# Editing a minibinder against nitrate reductase

The target is nitrate reductase from Cyanophyceae.

Target sequence: MSIDIFPKKPTVSAEQSQRVKDWLYEVLQIDRHTVISLSQLQCQDSGCPPMQTAIAVMTTPHRVLRIHKAIPDITHADVVEAIATQKHKLRQS

Starting binder sequence: SKMMRLFRKHSRKLIKKLKGYSPKLIQAARIALAKMAEQRDPGVDVADNVDPKTGDNVKITFTRKPSNPYLKLEINGKEVMKKPLNQ

All structures and outcomes here are computed rather than measured, so real binding may differ.

## Strand 1 and the loop before it

Would the binder edit V46T disrupt binding to the target?

Prediction: No, binding looks undisturbed. Binder V46, in strand 1, forms a backbone-to-backbone hydrogen bond with target Q40, and threonine keeps it. Such a bond needs no particular side chain, which may explain the tolerance. Elsewhere, binder D41 loses contact with target D45, and binder R64 loses its hydrogen bond to the backbone of target Q42. The parent sequence, meaning the best design so far, stays unchanged.

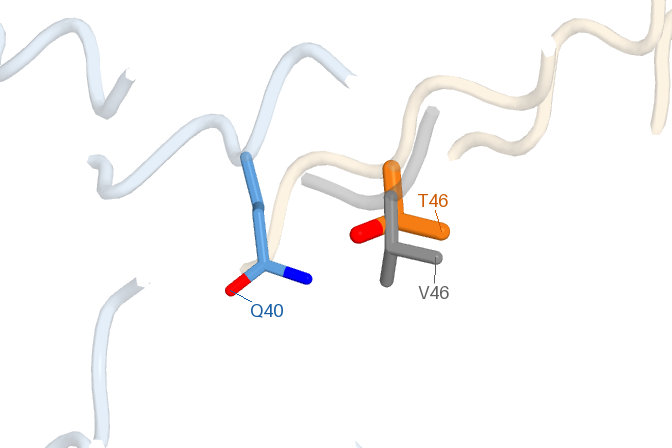
V46T beside target Q40, with the old side chain in gray, the new one in orange and target residues in blue. Only one of the repeated predictions is pictured each time, with dashes for its possible hydrogen bonds; the text follows the consensus of the predictions, so the two can differ.

What impact does P42D have on binding strength?

Prediction: Binding strength is essentially unaffected. Binder P42 sits in a loop and only grazes target Q44. Aspartate makes similarly faint contact with target Q42 and Q44, so there seems little to gain or lose. The edit is not kept.

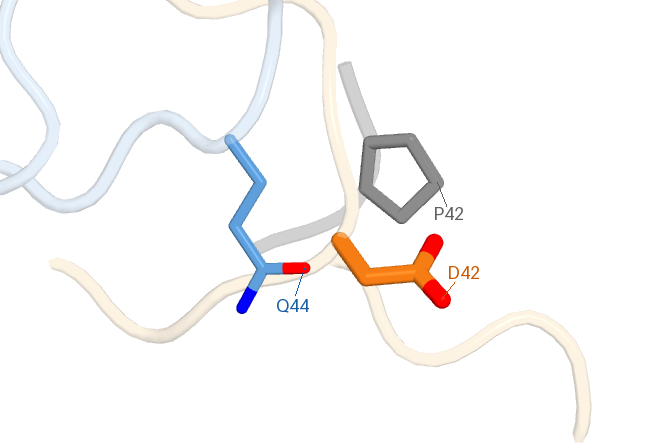
P42D beside target Q44.

## Helix 2 and the start of strand 1

How does the E38V variant fare against the target compared with the parent sequence?

Prediction: It fares worse. Binder E38, in helix 2, lies just within reach of target R66, whereas valine has no steady target contact. Binder P42 gains contact with target D45, but binder I31 leaves target A56 and binder R64 loses its bond to the backbone of target Q42. These losses may contribute, as may the removal of a weak attraction between glutamate and arginine. E38 stays.

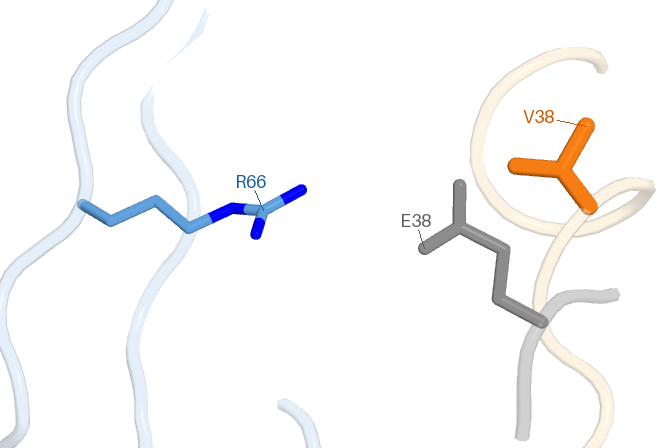
E38V beside target R66.

How does predicted affinity respond to I31Y?

Prediction: Predicted affinity falls sharply. Binder I31, in helix 2, rests against target A56, M58 and H62. With tyrosine, the binder cannot be placed reliably on the target, so there are no new contacts to interpret. A plausible reason is that the long, hydroxyl-tipped ring does not fit a largely nonpolar site that accommodates isoleucine. The edit is dropped.

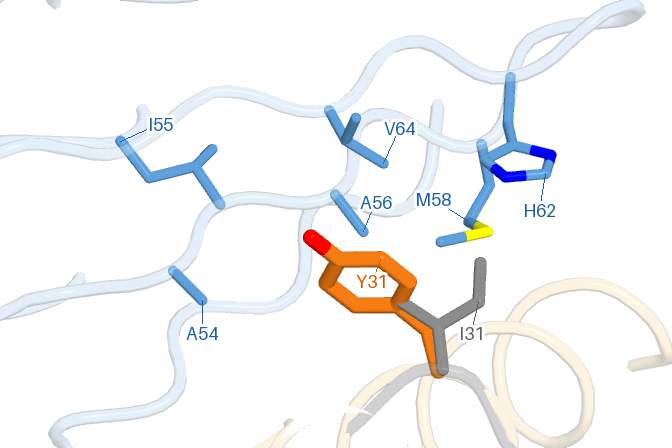
I31Y among target A54, I55, A56, M58, H62 and V64.

Does K35F give the target a stronger partner than the parent sequence?

Prediction: Yes, a stronger partner is expected. Binder K35, in helix 2, holds a positive charge close to the positive target R66. Phenylalanine instead settles against target L41, A54 and V64. The gain probably reflects both relief of repulsion and coverage of a hydrophobic patch. Binder D41 also stops packing against target D45. K35F joins the parent sequence.

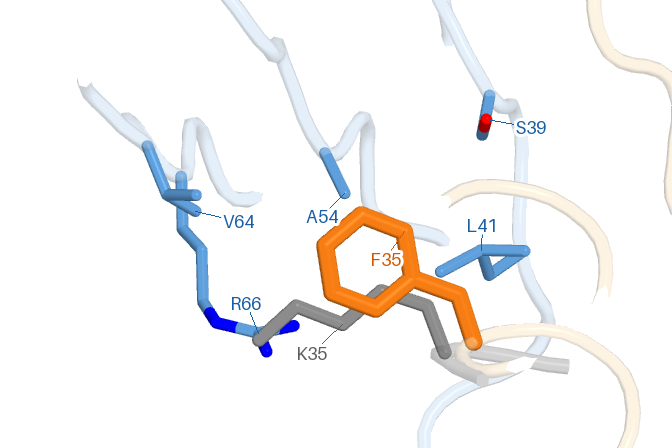
K35F among target S39, L41, A54, V64 and R66.

Would A28E disrupt binding to the target?

Prediction: Yes, modelled binding is severely disrupted. The methyl group of binder A28, in helix 2, lies against target M58. The glutamate variant yields no trustworthy arrangement of the two proteins. A longer, charged side chain probably lacks both room and access to water here. A28 stays.

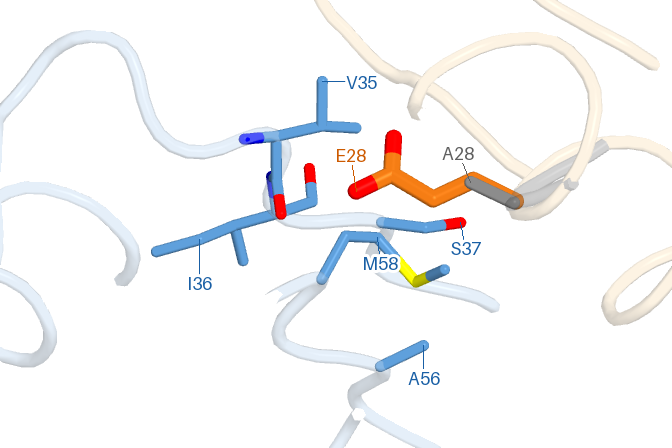
A28E, laid onto the parent sequence's pose, near target V35, I36, S37, A56 and M58.

What does the binder edit D45L do to binding strength?

Prediction: Computed binding strength decreases greatly. Binder D45, in strand 1, touches target L41 and hydrogen-bonds to the backbone of target Q42. Leucine might seem a good neighbour for L41, but its side chain cannot form hydrogen bonds. Losing that polar anchor is a likely cause, although the variant's placement is too uncertain to confirm it. Aspartate is retained.

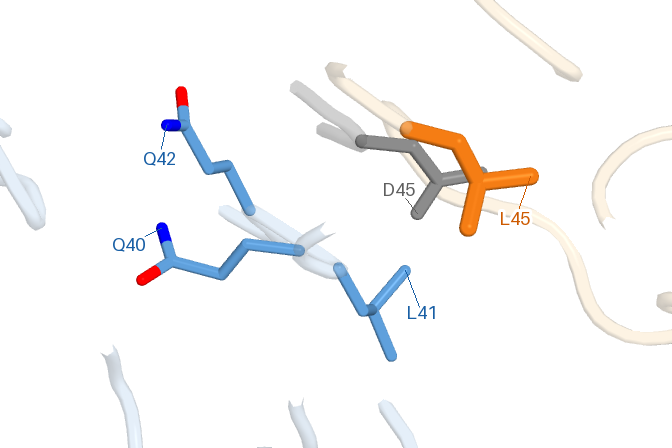
Binder D45L beside target Q40, L41 and Q42.

How does the A28V variant compare with the parent sequence?

Prediction: It fares far worse. Where binder A28 fits against target M58, valine leaves the complex without a dependable structure. Valine is uncharged, so charge alone cannot account for both this result and A28E. Limited space at this helix position would explain both. The edit is dropped.

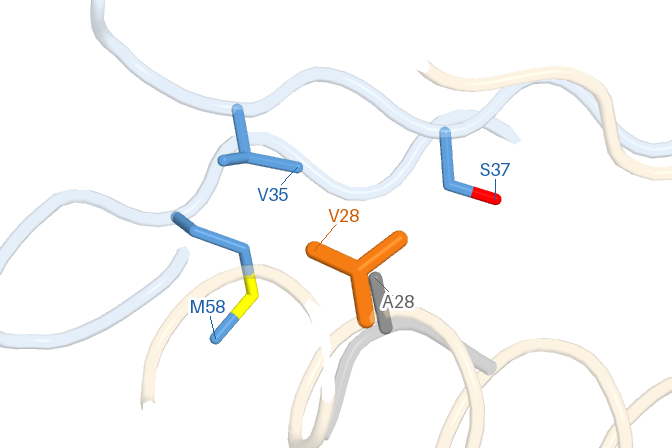
A28V near target V35, S37 and M58.

What happens to predicted affinity with F35Y?

Prediction: Predicted affinity falls steeply. Binder F35 contacts target L41, A54 and V64. Tyrosine keeps the latter two but trades L41 for target R66. The only chemical addition is a hydroxyl, which may be costly to bury and may shift the ring away from part of the hydrophobic patch. F35 stays.

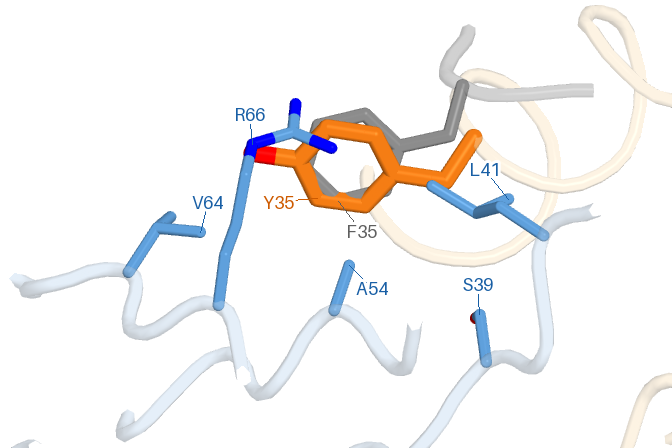
F35Y among target S39, L41, A54, V64 and R66.

## Around target K21 and V35

Does V50S make the binder a stronger partner than the parent sequence?

Prediction: Yes, a much stronger one is expected. Binder V50, in strand 1, only brushes target K21 and V35. Serine forms a hydrogen bond with K21, and nearby binder D48 gains contact with target S17. A small hydroxyl-bearing side chain appears to suit the lysine's charged tip better than valine's methyl groups do. V50S is carried forward alongside K35F.

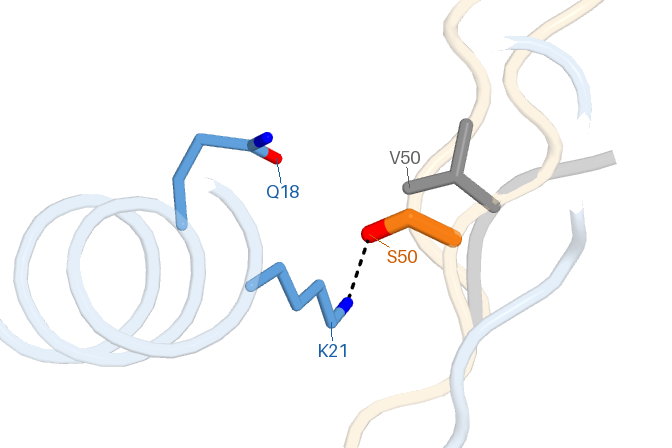
V50S beside target Q18 and K21.

Would S22M interfere with binding to the target?

Prediction: No, modelled binding looks much the same. Binder S22, in a loop, scarcely reaches target V35, while the longer methionine lies against it. Binder P42 also picks up contact with target D45. The added packing brings no clear benefit, perhaps because holding a flexible side chain still has its own cost. The edit is not kept.

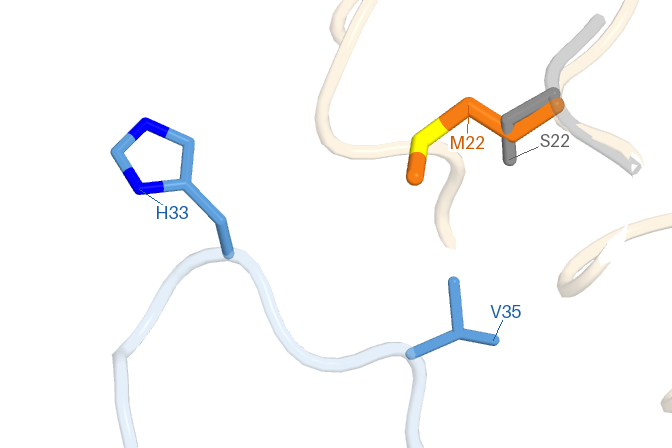
S22M beside target H33 and V35.

What is the impact of P52R on binding strength?

Prediction: Computed binding strength is about unchanged. Binder P52, in the loop after strand 1, contacts target H33 and V35. Arginine lies against target Y25 and H33 and forms a salt bridge with target D22, but it also approaches the positive target R32. Binder N49 and D51 gain contact with target S37 and V35, respectively. The new repulsion may offset these gains, and P52 stays.

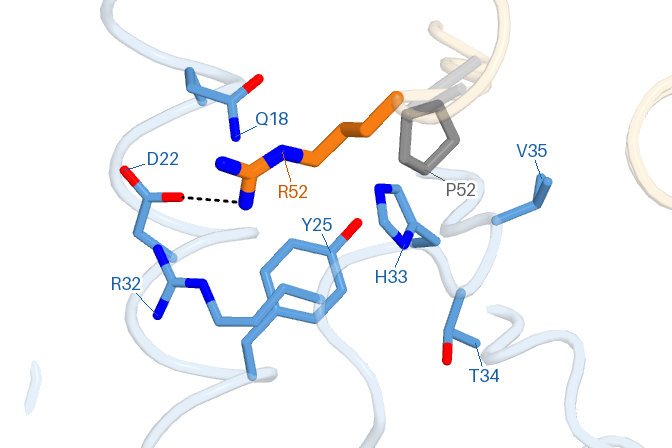
P52R among target Q18, D22, Y25, R32, H33, T34 and V35.

## Helix 2 and its connection to strand 1

How does the A32L variant fare relative to the parent sequence?

Prediction: It fares far worse. Binder A32, in helix 2, makes only light contact with target S37 and S39. Leucine presses against both and against target A56, while binder N49 gains packing with S37.

However, binder F35 loses target V64, and binder K24 and D45 lose their hydrogen bonds to the backbones of target T59 and Q42, respectively. The larger side chain seems to act as a wedge, making local contacts at the expense of others across the interface. A32 stays.

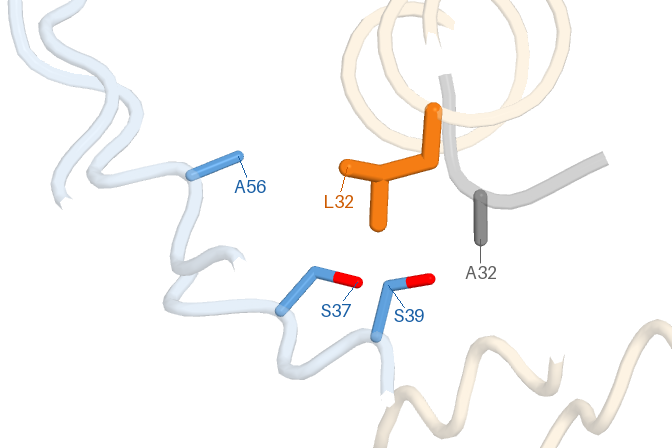
A32L beside target S37, S39 and A56.

What effect does D41G have on predicted affinity?

Prediction: Predicted affinity rises greatly. Binder D41, in the loop before strand 1, sits against target D45, bringing negative charges together. Glycine only skims target Q44, but its neighbours engage. Binder R40 forms a backbone-to-backbone hydrogen bond with target Q44 and rests on target D45, and binder P42 settles against Q44.

Removing the repulsion and allowing more backbone conformations probably lets the loop fit better. The gain comes even though binder D48 loses its contacts with target S17 and binder P52 leaves target V35. D41G joins the parent sequence.

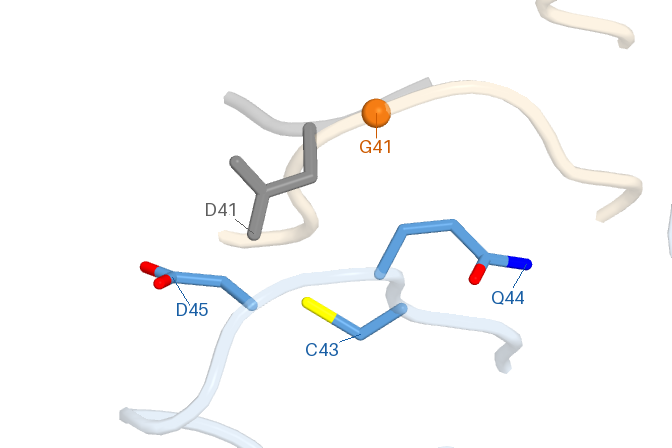
D41G beside target C43, Q44 and D45.

Does V46A offer the target a stronger partner than the parent sequence?

Prediction: No, an equivalent one is expected. Alanine preserves the backbone hydrogen bond between binder position 46 and target Q40, as threonine does, again suggesting that the backbone matters most here. Farther along, binder S50 loses its backbone bond to target I36, binder D51 leaves target V35, and binder P52 exchanges target R32 for V35. These shifts have little net effect, and V46 stays.

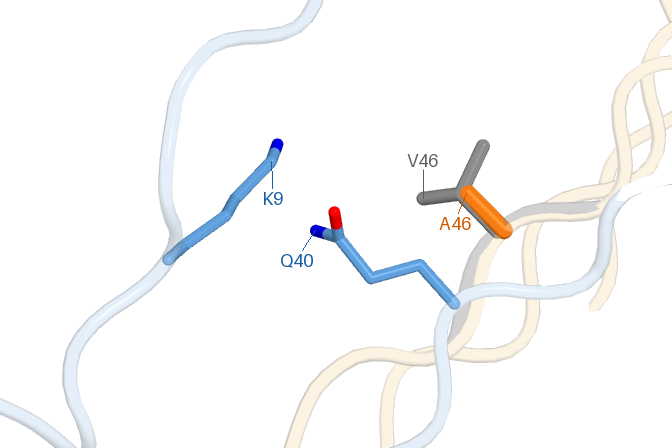
V46A beside target K9 and Q40.

Would A28I disrupt binding to the target?

Prediction: Yes, modelled binding is weakened. Isoleucine contacts target V35 in place of alanine's partner, target M58. Binder K24 loses M58 too, along with its hydrogen bonds to target T60 and the T59 backbone, and bonds to the backbone of target H33 instead. Binder I31 gains target S37 and A56.

Extra bulk apparently displaces helix 2. The penalty is smaller than for glutamate or valine, but the parent sequence now differs, so the comparison is indirect. A28 stays.

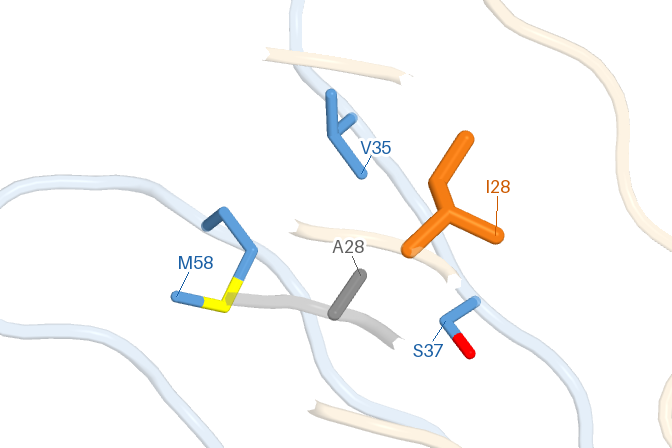
A28I near target V35, S37 and M58.

## Either side of strand 1

How does K53E affect binding strength?

Prediction: Binding strength is expected to stay about the same. Binder K53, in the loop after strand 1, leans on target H33, and glutamate does likewise. Since reversing the charge changes so little, its sign seems unimportant to this contact. The edit is not kept.

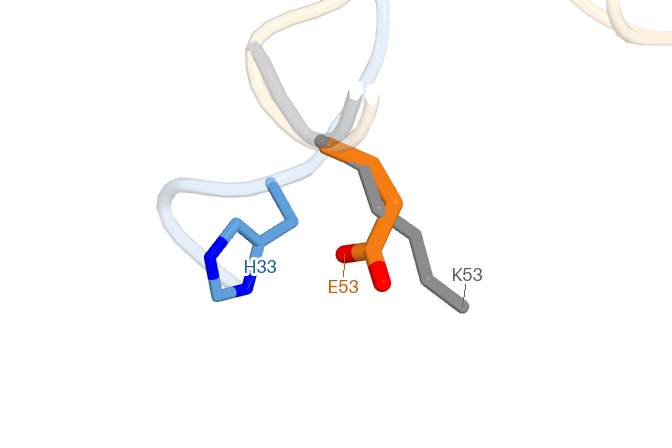
K53E beside target H33.

With G41 now next to it, how does P42D fare compared with the parent sequence?

Prediction: It fares about equally. Binder P42 now lies against target F6 and Q44, and its backbone hydrogen-bonds to Q44. Aspartate gives up the packing but keeps the bond. The edit is neutral in both settings, which suggests that the proline ring is dispensable. With no gain, the parent sequence keeps P42.

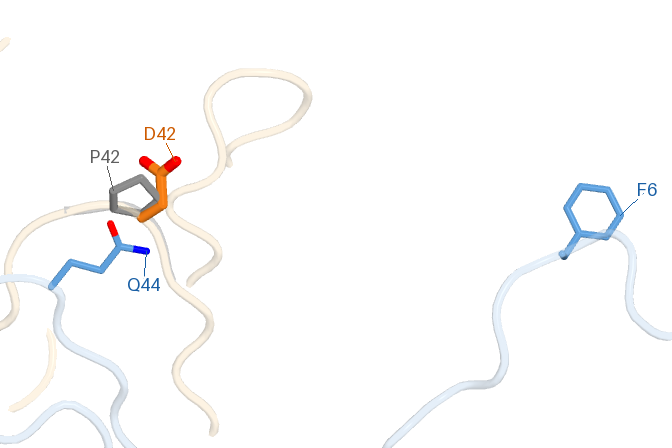
P42D beside target F6 and Q44.

How does predicted affinity respond to D51T?

Prediction: Predicted affinity holds steady. Binder D51, in strand 1, rests on target V35, while threonine makes only glancing contact with target H33 and V35. Binder D48 regains its hydrogen bond and packing with target S17, binder N49 gains packing with target S37, and binder P52 leaves target T34. These exchanges appear to balance, and the edit is not kept.

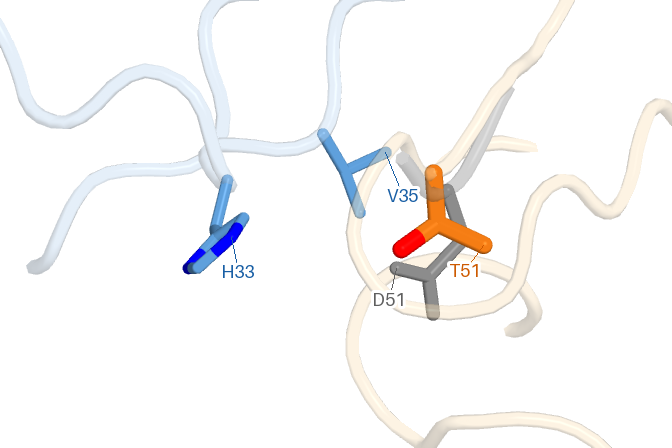
D51T beside target H33 and V35.

## The whole interface

The best design overall carries K35F+D41G+V50S and is predicted to bind far better than the starting binder, with a confidently modelled interface.

Final binder sequence: SKMMRLFRKHSRKLIKKLKGYSPKLIQAARIALAFMAEQRGPGVDVADNSDPKTGDNVKITFTRKPSNPYLKLEINGKEVMKKPLNQ

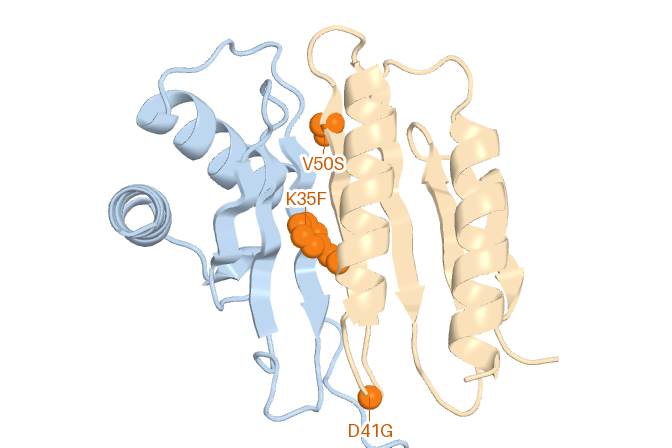
The final complex, with the target in pale blue, the binder in pale orange and the side chains that differ from the start as orange spheres.

On binder helix 2, the predictions favor a closely fitted nonpolar face. Phenylalanine at position 35 covers target L41, A54 and V64, and does better than either lysine or tyrosine. Isoleucine at position 31 suits target M58 and H62, where tyrosine does poorly. Binder positions 28 and 32 favor alanine, since every larger replacement tried there fares worse. Binder K24 holds on to target T59 and T60, though no edit tests it directly, and binder E38 is preferable to valine near target R66.

Along binder strand 1, the predictions favor hydrogen bonding. The backbones of binder V46, D48 and S50 pair with target Q40, L38 and I36. Polar side chains add to this, with binder D45 reaching the backbone of target Q42 and binder S50 reaching target K21. The hydrophobic alternatives tried at these two positions do much worse. In the preceding loop, glycine at binder position 41 is strongly favored over an aspartate facing target D45.

Binder positions 22, 42, 46, 51, 52 and 53 tolerate the edits tried without a clear gain, even when new contacts form. Overall, the predictions favor keeping the strand's polar anchors, covering the target's hydrophobic patch, and avoiding both extra bulk under the helix and uncompensated like charges beside target D45 and R66.